Researcher: The target is a putative gamma-glutamylcyclotransferase from Verrucomicrobiales: MHHSDQLFTYGTLTFNEVMFHLIGRQVFSEKAIVRGYSSFILKGKNFPGLRINKTNSLTKGVLYTGLKDSDWEILDQFEDSFYQREVLSIKLEDGSTREAFTYVIRSENYSILSQHEWNSDYFEEKFLDSYLNMILGFNKN

The starting design is a 92-residue minibinder: HSDIDELMSQLNDAKKEVRALLEKAAEGDTDDDSRERAESVMNFLKRFMQFVNEAVGGSNDEEEKRRLLVIAFIANQLAWQLQFLLDDLDDD

In silico complex, binder last:
């Protein structure tokens, strides 16, 4: 399938080091956006969920390419059951369009989303070091 | 059936409990039991992580170590999520 090895990310996996430690190798990545979707912070968490929104809504993220079948098992295990994999139309910086799998919030779980939009710069500034220290602690020593 | 499969099963049980706690919080339905349940799951995750770390250190199989490290990664993220819930409960 055209999208079978491609994943659009908009949360913690947009940070290549996070993806590297989850998958166990470098995966080709490039900046991308999705239109018609918004990313909101989950209530009580510092993680986002993506949901359909106004047609002029835009969510920035990263497109990963070259994922193996075994990677999807890891990703499905990593993502909570709040999410489902859907194929979305993703736009790259060069204007080209790709179809990619994306983990979106299931409509029956929209109530777990806050009204605060996800902000990757804010997460990077406030939480990324703490997050990386937690996940990297297993790889030290 | 392996030790890895058993660890994945325990991790999935913890994910279900955290999901239930988050659903109650999203509905504004938290109470004293919510805090106790969240603390119980956090204590489980801490012990689980210690066991997984020891299993990594004791393993001579690189594929087994790789699978254990993925389990540890997921468990740590779950604990990280749960900590924010616990912090939110403490603020109220």

How does it sit?

Modeller: Its third helix lays F73, I74, Q77 and W80 across a largely hydrophobic target surface that includes L22, F47, F78, Y131 and M134. Its first helix reaches target K45, Q77 and S81. All structures and binding effects here come from computer models, not measurements.

Researcher: Take N60→T + F73→V + N76→G. N60 has no stable contact, F73 meets target H21, L22, F78 and I135, and N76 meets M134 and F138. Should this mutant bind worse?

Modeller: No, it should bind better, and becomes the best design so far. V73 keeps target L22 and F78, while binder A79 gains M134. Smaller side chains may let the helix settle closer.

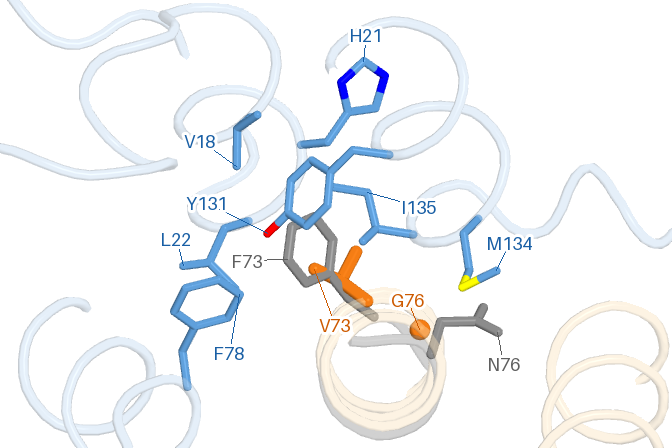
F73→V and N76→G near target L22, F78 and M134, with old side chains gray, new ones orange and target residues blue. Throughout, dashed lines are the polar contacts of just the one model drawn; the text counts only contacts that most of the models share.

Researcher: In L22→E + E23→D + N53→K + I74→Q, the old residues touch target K45, F82, G137 (faintly) and Q77/F78, respectively. Is predicted binding better?

Modeller: No, far worse. E22 forms a salt bridge with target K45, but Q74 loses F78. Giving up that hydrophobic contact may be costly.

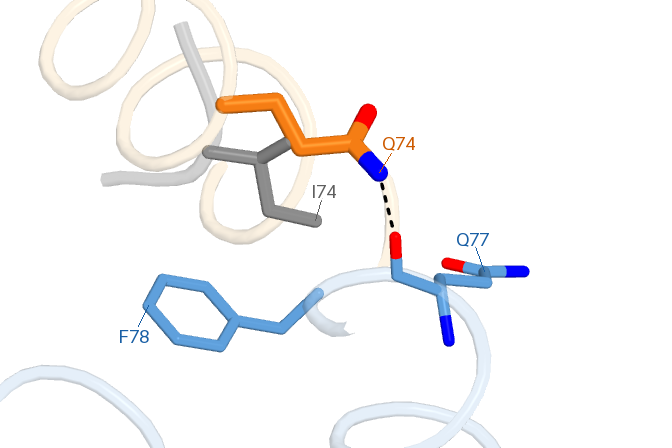
I74→Q beside target Q77 and F78.

Researcher: R66 hydrogen-bonds to target L22's backbone, and A79 rests on M134. Is R66→E + A79→V predicted to strengthen or weaken binding?

Modeller: Weaken it. V79 still meets target M134, but glutamate cannot replace arginine as a hydrogen-bond donor. Either substitution could be responsible.

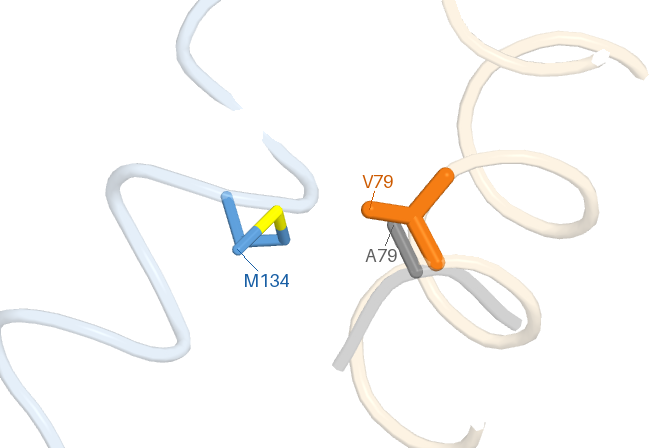
A79→V beside target M134.

Researcher: L22→K + A26→K + V73→T + F84→H alters contacts with target K45, K43, L22/F78 and G44–N46, respectively. Should it bind worse?

Modeller: Yes, far worse, and no reliable bound arrangement emerges. Lysines facing target lysines, or a hydroxyl in a hydrophobic patch, are possible causes.

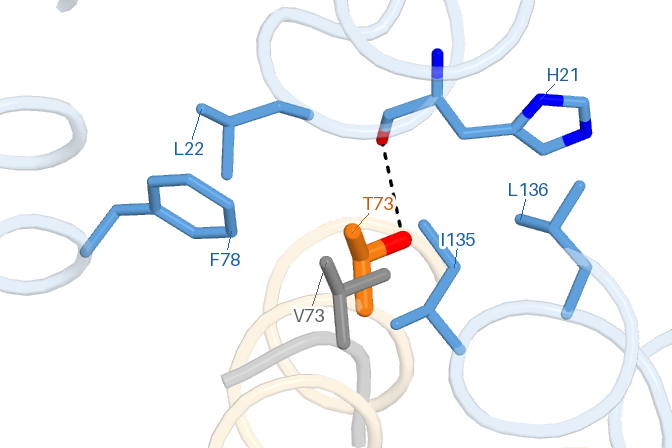
V73→T near target L22, F78 and I135.

Researcher: E23 lies against target F82, and R66 bonds to L22's backbone. Does E23→R + R66→E improve predicted binding?

Modeller: No, it stays about the same. R23 hydrogen-bonds to target N109, perhaps offsetting the bond lost at 66, unless that bond matters little.

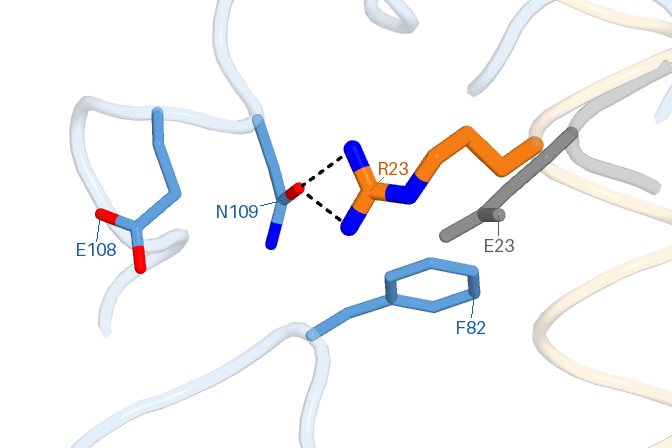
E23→R near target F82 and N109.

Researcher: M8 grazes target Q77, K15 bonds to its backbone, and A26 meets K43. Is M8→L + K15→H + A26→K expected to strengthen or weaken binding?

Modeller: Weaken it greatly. All three contacts go, and H15 only brushes target D80. Lysine at 26 may be repelled by target K43.

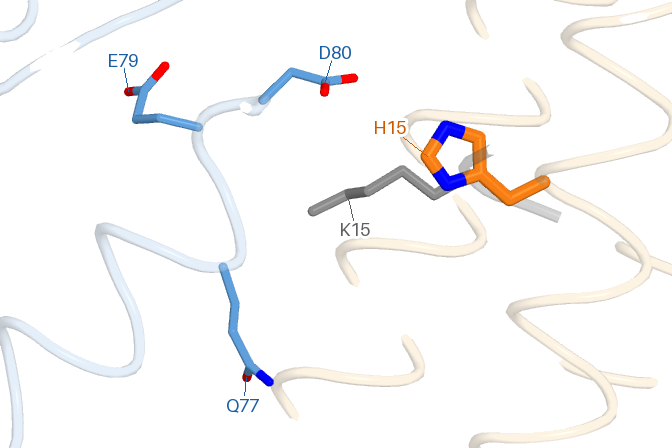
K15→H near target Q77, E79 and D80.

Researcher: A72 skims target I135, while binder Q77 meets F78 and hydrogen-bonds to Y131. Should A72→I + Q77→H bind worse?

Modeller: No, it should bind better, making it the best design so far. I72 reaches target L136, and H77 preserves both contacts. Extra hydrophobic coverage and a ring that can hydrogen-bond may each help.

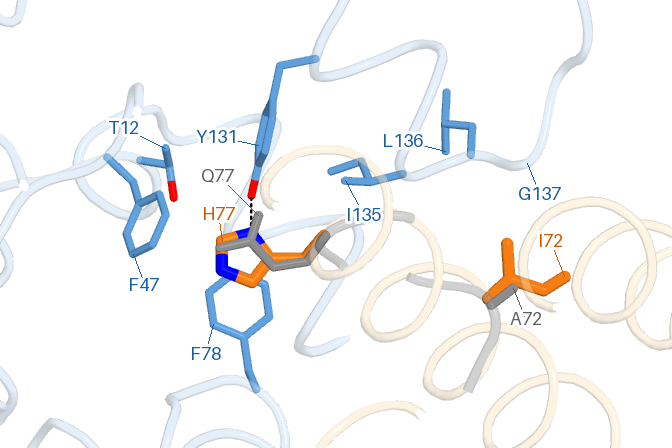
Q77→H and A72→I near target F78, Y131 and L136.

Researcher: Consider M8→L + K15→I + L22→Y + V73→E. M8 touches target Q77, K15 bonds to the backbone of D76, Q77 and E79, L22 meets K45/F82, and V73 meets H21, L22, F78 and I135. Is predicted binding better?

Modeller: No, much worse. I15 loses those bonds. E73 gains one to target L22's backbone but loses F78, and burying its charge is probably expensive.

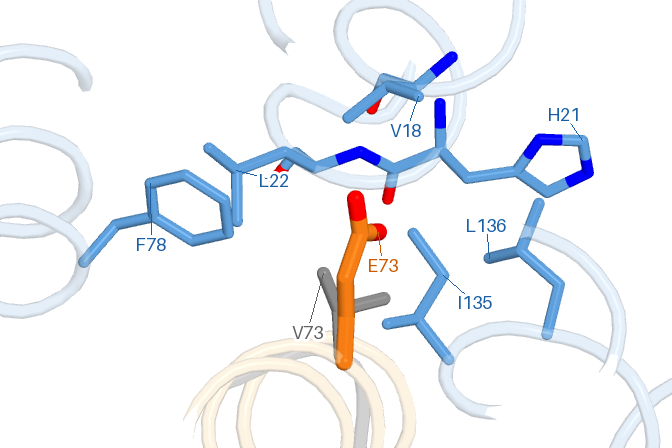
V73→E near target L22, F78 and I135.

Researcher: E23 touches target F82, A25 grazes K45, and G76 grazes M134/I135. Would E23→Q + A25→M + G76→Q strengthen or weaken predicted binding?

Modeller: Weaken it sharply. Q76 adds packing and a bond to target M134's backbone, yet binder I72 loses L136. Bulk at 76 may displace the helix.

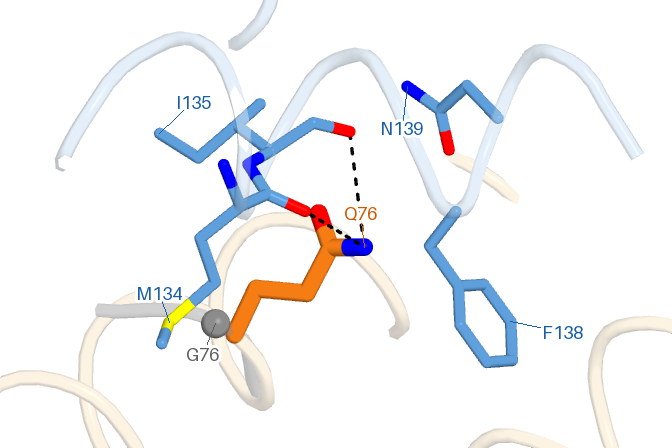
G76→Q near target M134, I135 and F138.

Researcher: L22 meets target K45/F82, E23 meets F82, and Q50 has no lasting contact. Should L22→M + E23→M + Q50→R bind worse?

Modeller: No, it should bind about the same. M22 merely brushes target L42, while M23 covers F82 and I112, possibly an even trade.

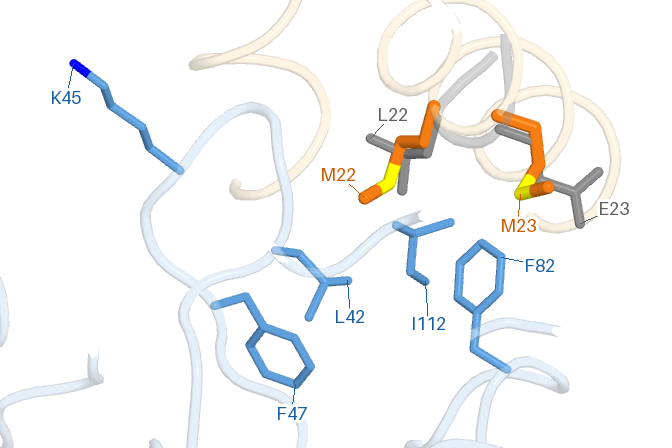
L22→M and E23→M near target K45, F82 and I112.

Researcher: L22→V + I74→Q changes residues touching target K45/F82 and Q77/F78. Is binding expected to improve?

Modeller: No, it is far worse. V22 keeps only target K45, and Q74 again loses F78, suggesting that 74 needs a hydrophobic side chain.

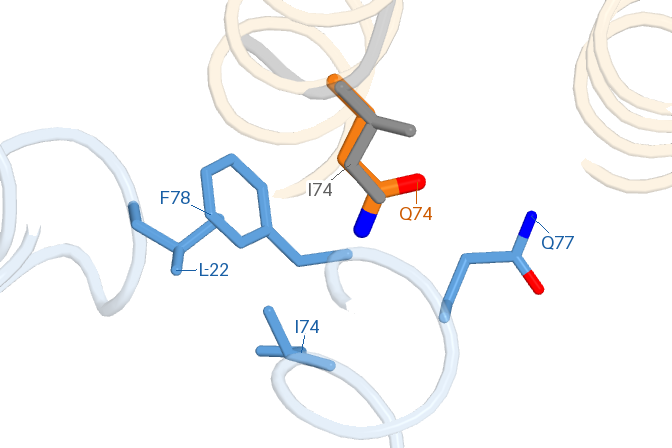
I74→Q near target Q77 and F78.

Researcher: R19 forms a salt bridge with target D80 and bonds to S81; E23, I72 and F84 meet F82, L136 and N46/F127. Is R19→K + E23→F + I72→Y + F84→Y predicted to strengthen or weaken binding?

Modeller: Neither. K19 keeps the bond to target S81 without the salt bridge, F23 adds I112, and Y72 retains L136. These sites seem to have room for rings.

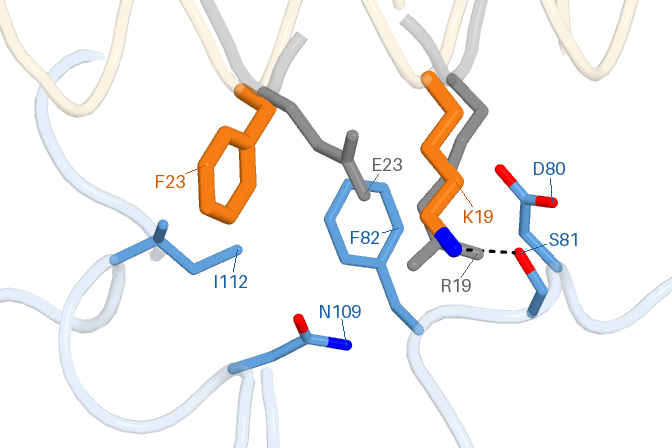
R19→K and E23→F near target D80, S81 and F82.

Researcher: H77 meets target F78 and bonds to Y131, and A79 touches M134. Should H77→I + A79→M bind worse?

Modeller: Yes, far worse, with no dependable placement on the target. Isoleucine cannot make that hydrogen bond, though methionine's bulk could also contribute.

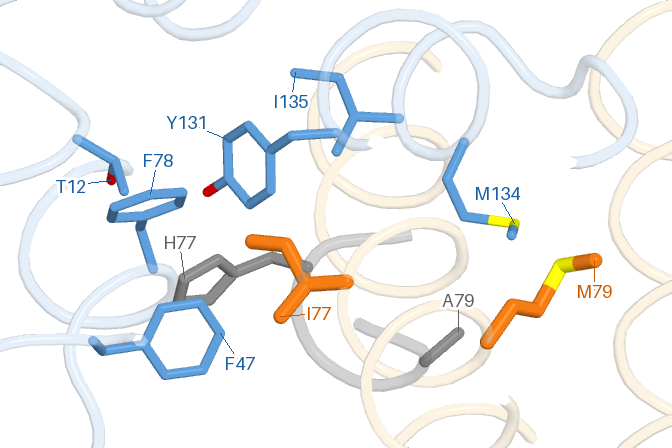
H77→I and A79→M near target F78, Y131 and M134.

Researcher: Next is R19→K + E23→K + W80→A + F84→M. R19 and E23 contact target D80–F82, W80 bonds to N46's backbone and covers F123, F127, S130, Y131 and M134, and F84 meets N46/F127. Is predicted binding better?

Modeller: No, about the same, although A80 keeps only target Y131. M84 spreads onto K45 and F47, perhaps compensating.

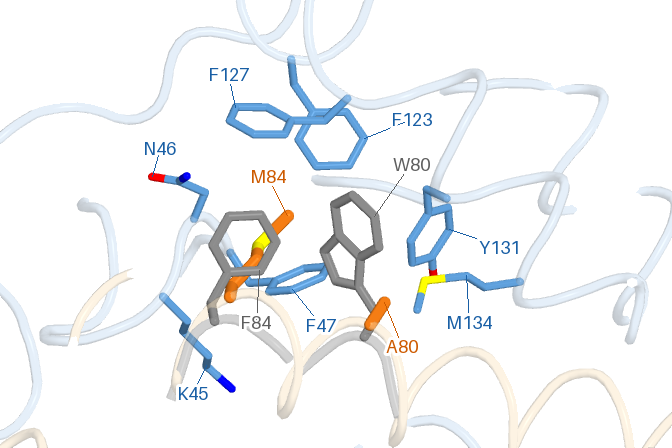
W80→A and F84→M near target F47, F127 and Y131.

Researcher: K15 bonds to the target backbone, E23 meets F82, V73 sits against H21, L22, F78 and I135, and Q83 grazes M134. Would K15→E + E23→S + V73→S + Q83→M strengthen or weaken predicted binding?

Modeller: Weaken it greatly. S73 swaps its packing for a bond to target I135's backbone, and E15 approaches the like-charged D80. Both plausibly hurt.

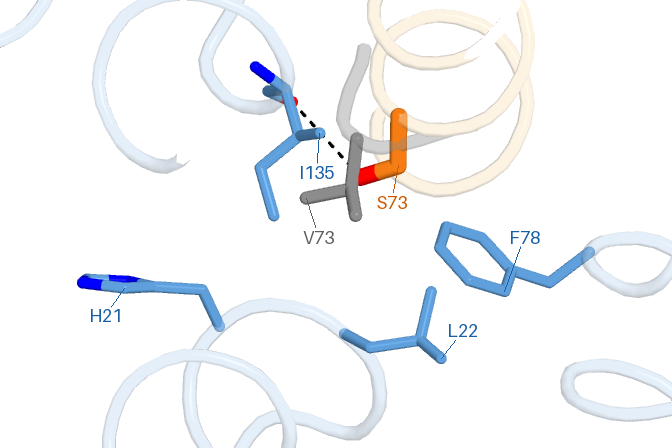
V73→S near target L22, F78 and I135.

Researcher: K15→N + E23→L + I72→H + A79→E alters contacts with the target backbone, F82, L136 and M134, respectively. Should it bind worse?

Modeller: No, it should be comparable. N15 loses the backbone bonds, so they seem dispensable. The other contacts survive, and H72 adds a bond to target I135's backbone.

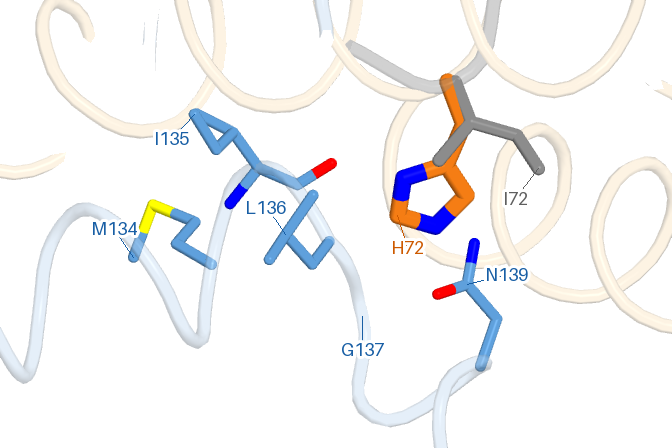
I72→H near target I135 and L136.

Researcher: L22 meets target K45/F82, W80 lies among F123, F127, Y131 and M134, Q81 touches F47, and L82 has no regular contact. Does L22→V + W80→F + Q81→E + L82→A improve predicted binding?

Modeller: Yes, and this becomes the best design so far. F80 loses the bond to target N46 but gains F47, and E81 forms a salt bridge with K45 despite nearby D80. Both may contribute. Since V22 is tolerated here, I74→Q looks the likelier culprit earlier.

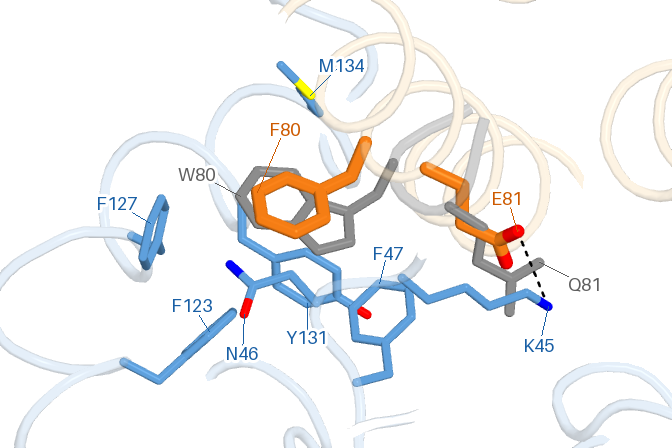
W80→F and Q81→E near target K45, F47 and Y131.

Researcher: R66 bonds to the backbone of target H21 and L22, while H77 meets F47 and F78 and bonds to Y131. Is R66→M + H77→V predicted to strengthen or weaken binding?

Modeller: Weaken it. Both substitutions keep their packing but give up hydrogen bonds, which probably accounts for the decline.

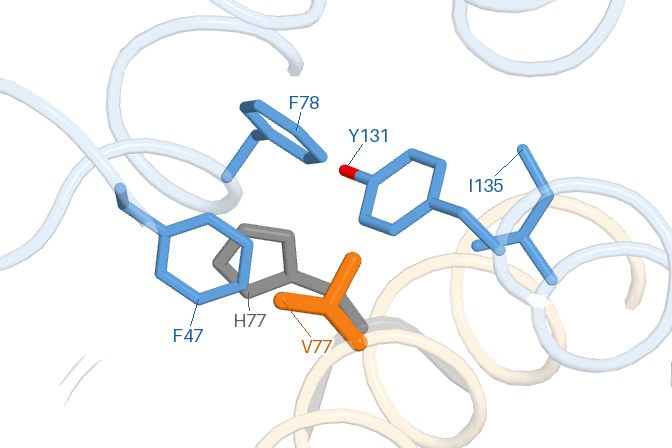
H77→V near target F47, F78 and Y131.

Researcher: Which design is best overall, and what does this target want?

Modeller: The best carries L22→V + N60→T + A72→I + F73→V + N76→G + Q77→H + W80→F + Q81→E + L82→A, and is predicted to bind far better than the start: HSDIDELMSQLNDAKKEVRALVEKAAEGDTDDDSRERAESVMNFLKRFMQFVNEAVGGSTDEEEKRRLLVIIVIAGHLAFEAQFLLDDLDDD

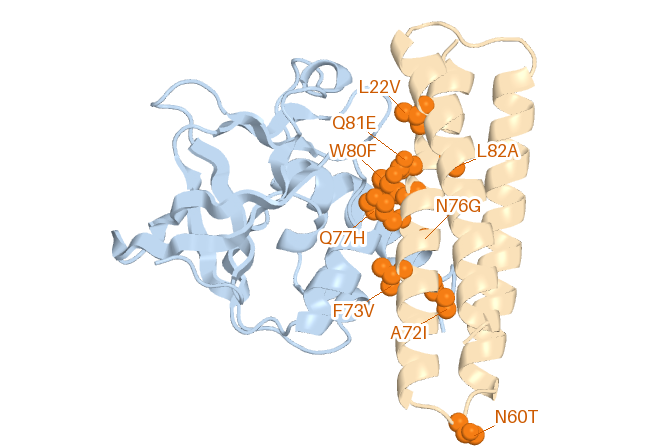
The final complex, target pale blue and binder pale orange, with substituted side chains as orange spheres.

Modeller: Substitutions always came in groups, so individual roles are inferred. The predictions favor an interface carried by the binder's third helix: valine at 73 and isoleucine at 74 against target F78, glycine at 76, and histidine at 77 hydrogen-bonding to Y131. Around these, they favor a sizeable residue at 72 reaching target L136, phenylalanine at 80 among the aromatics, and glutamate at 81 facing K45, though 72 and 80 appear adaptable. Binder position 23 accepts many side chains. The predictions argue against polar residues at binder 73 or 74, glutamine at 76, purely hydrophobic residues at 77, and like charges facing the target at 15, 22 or 26.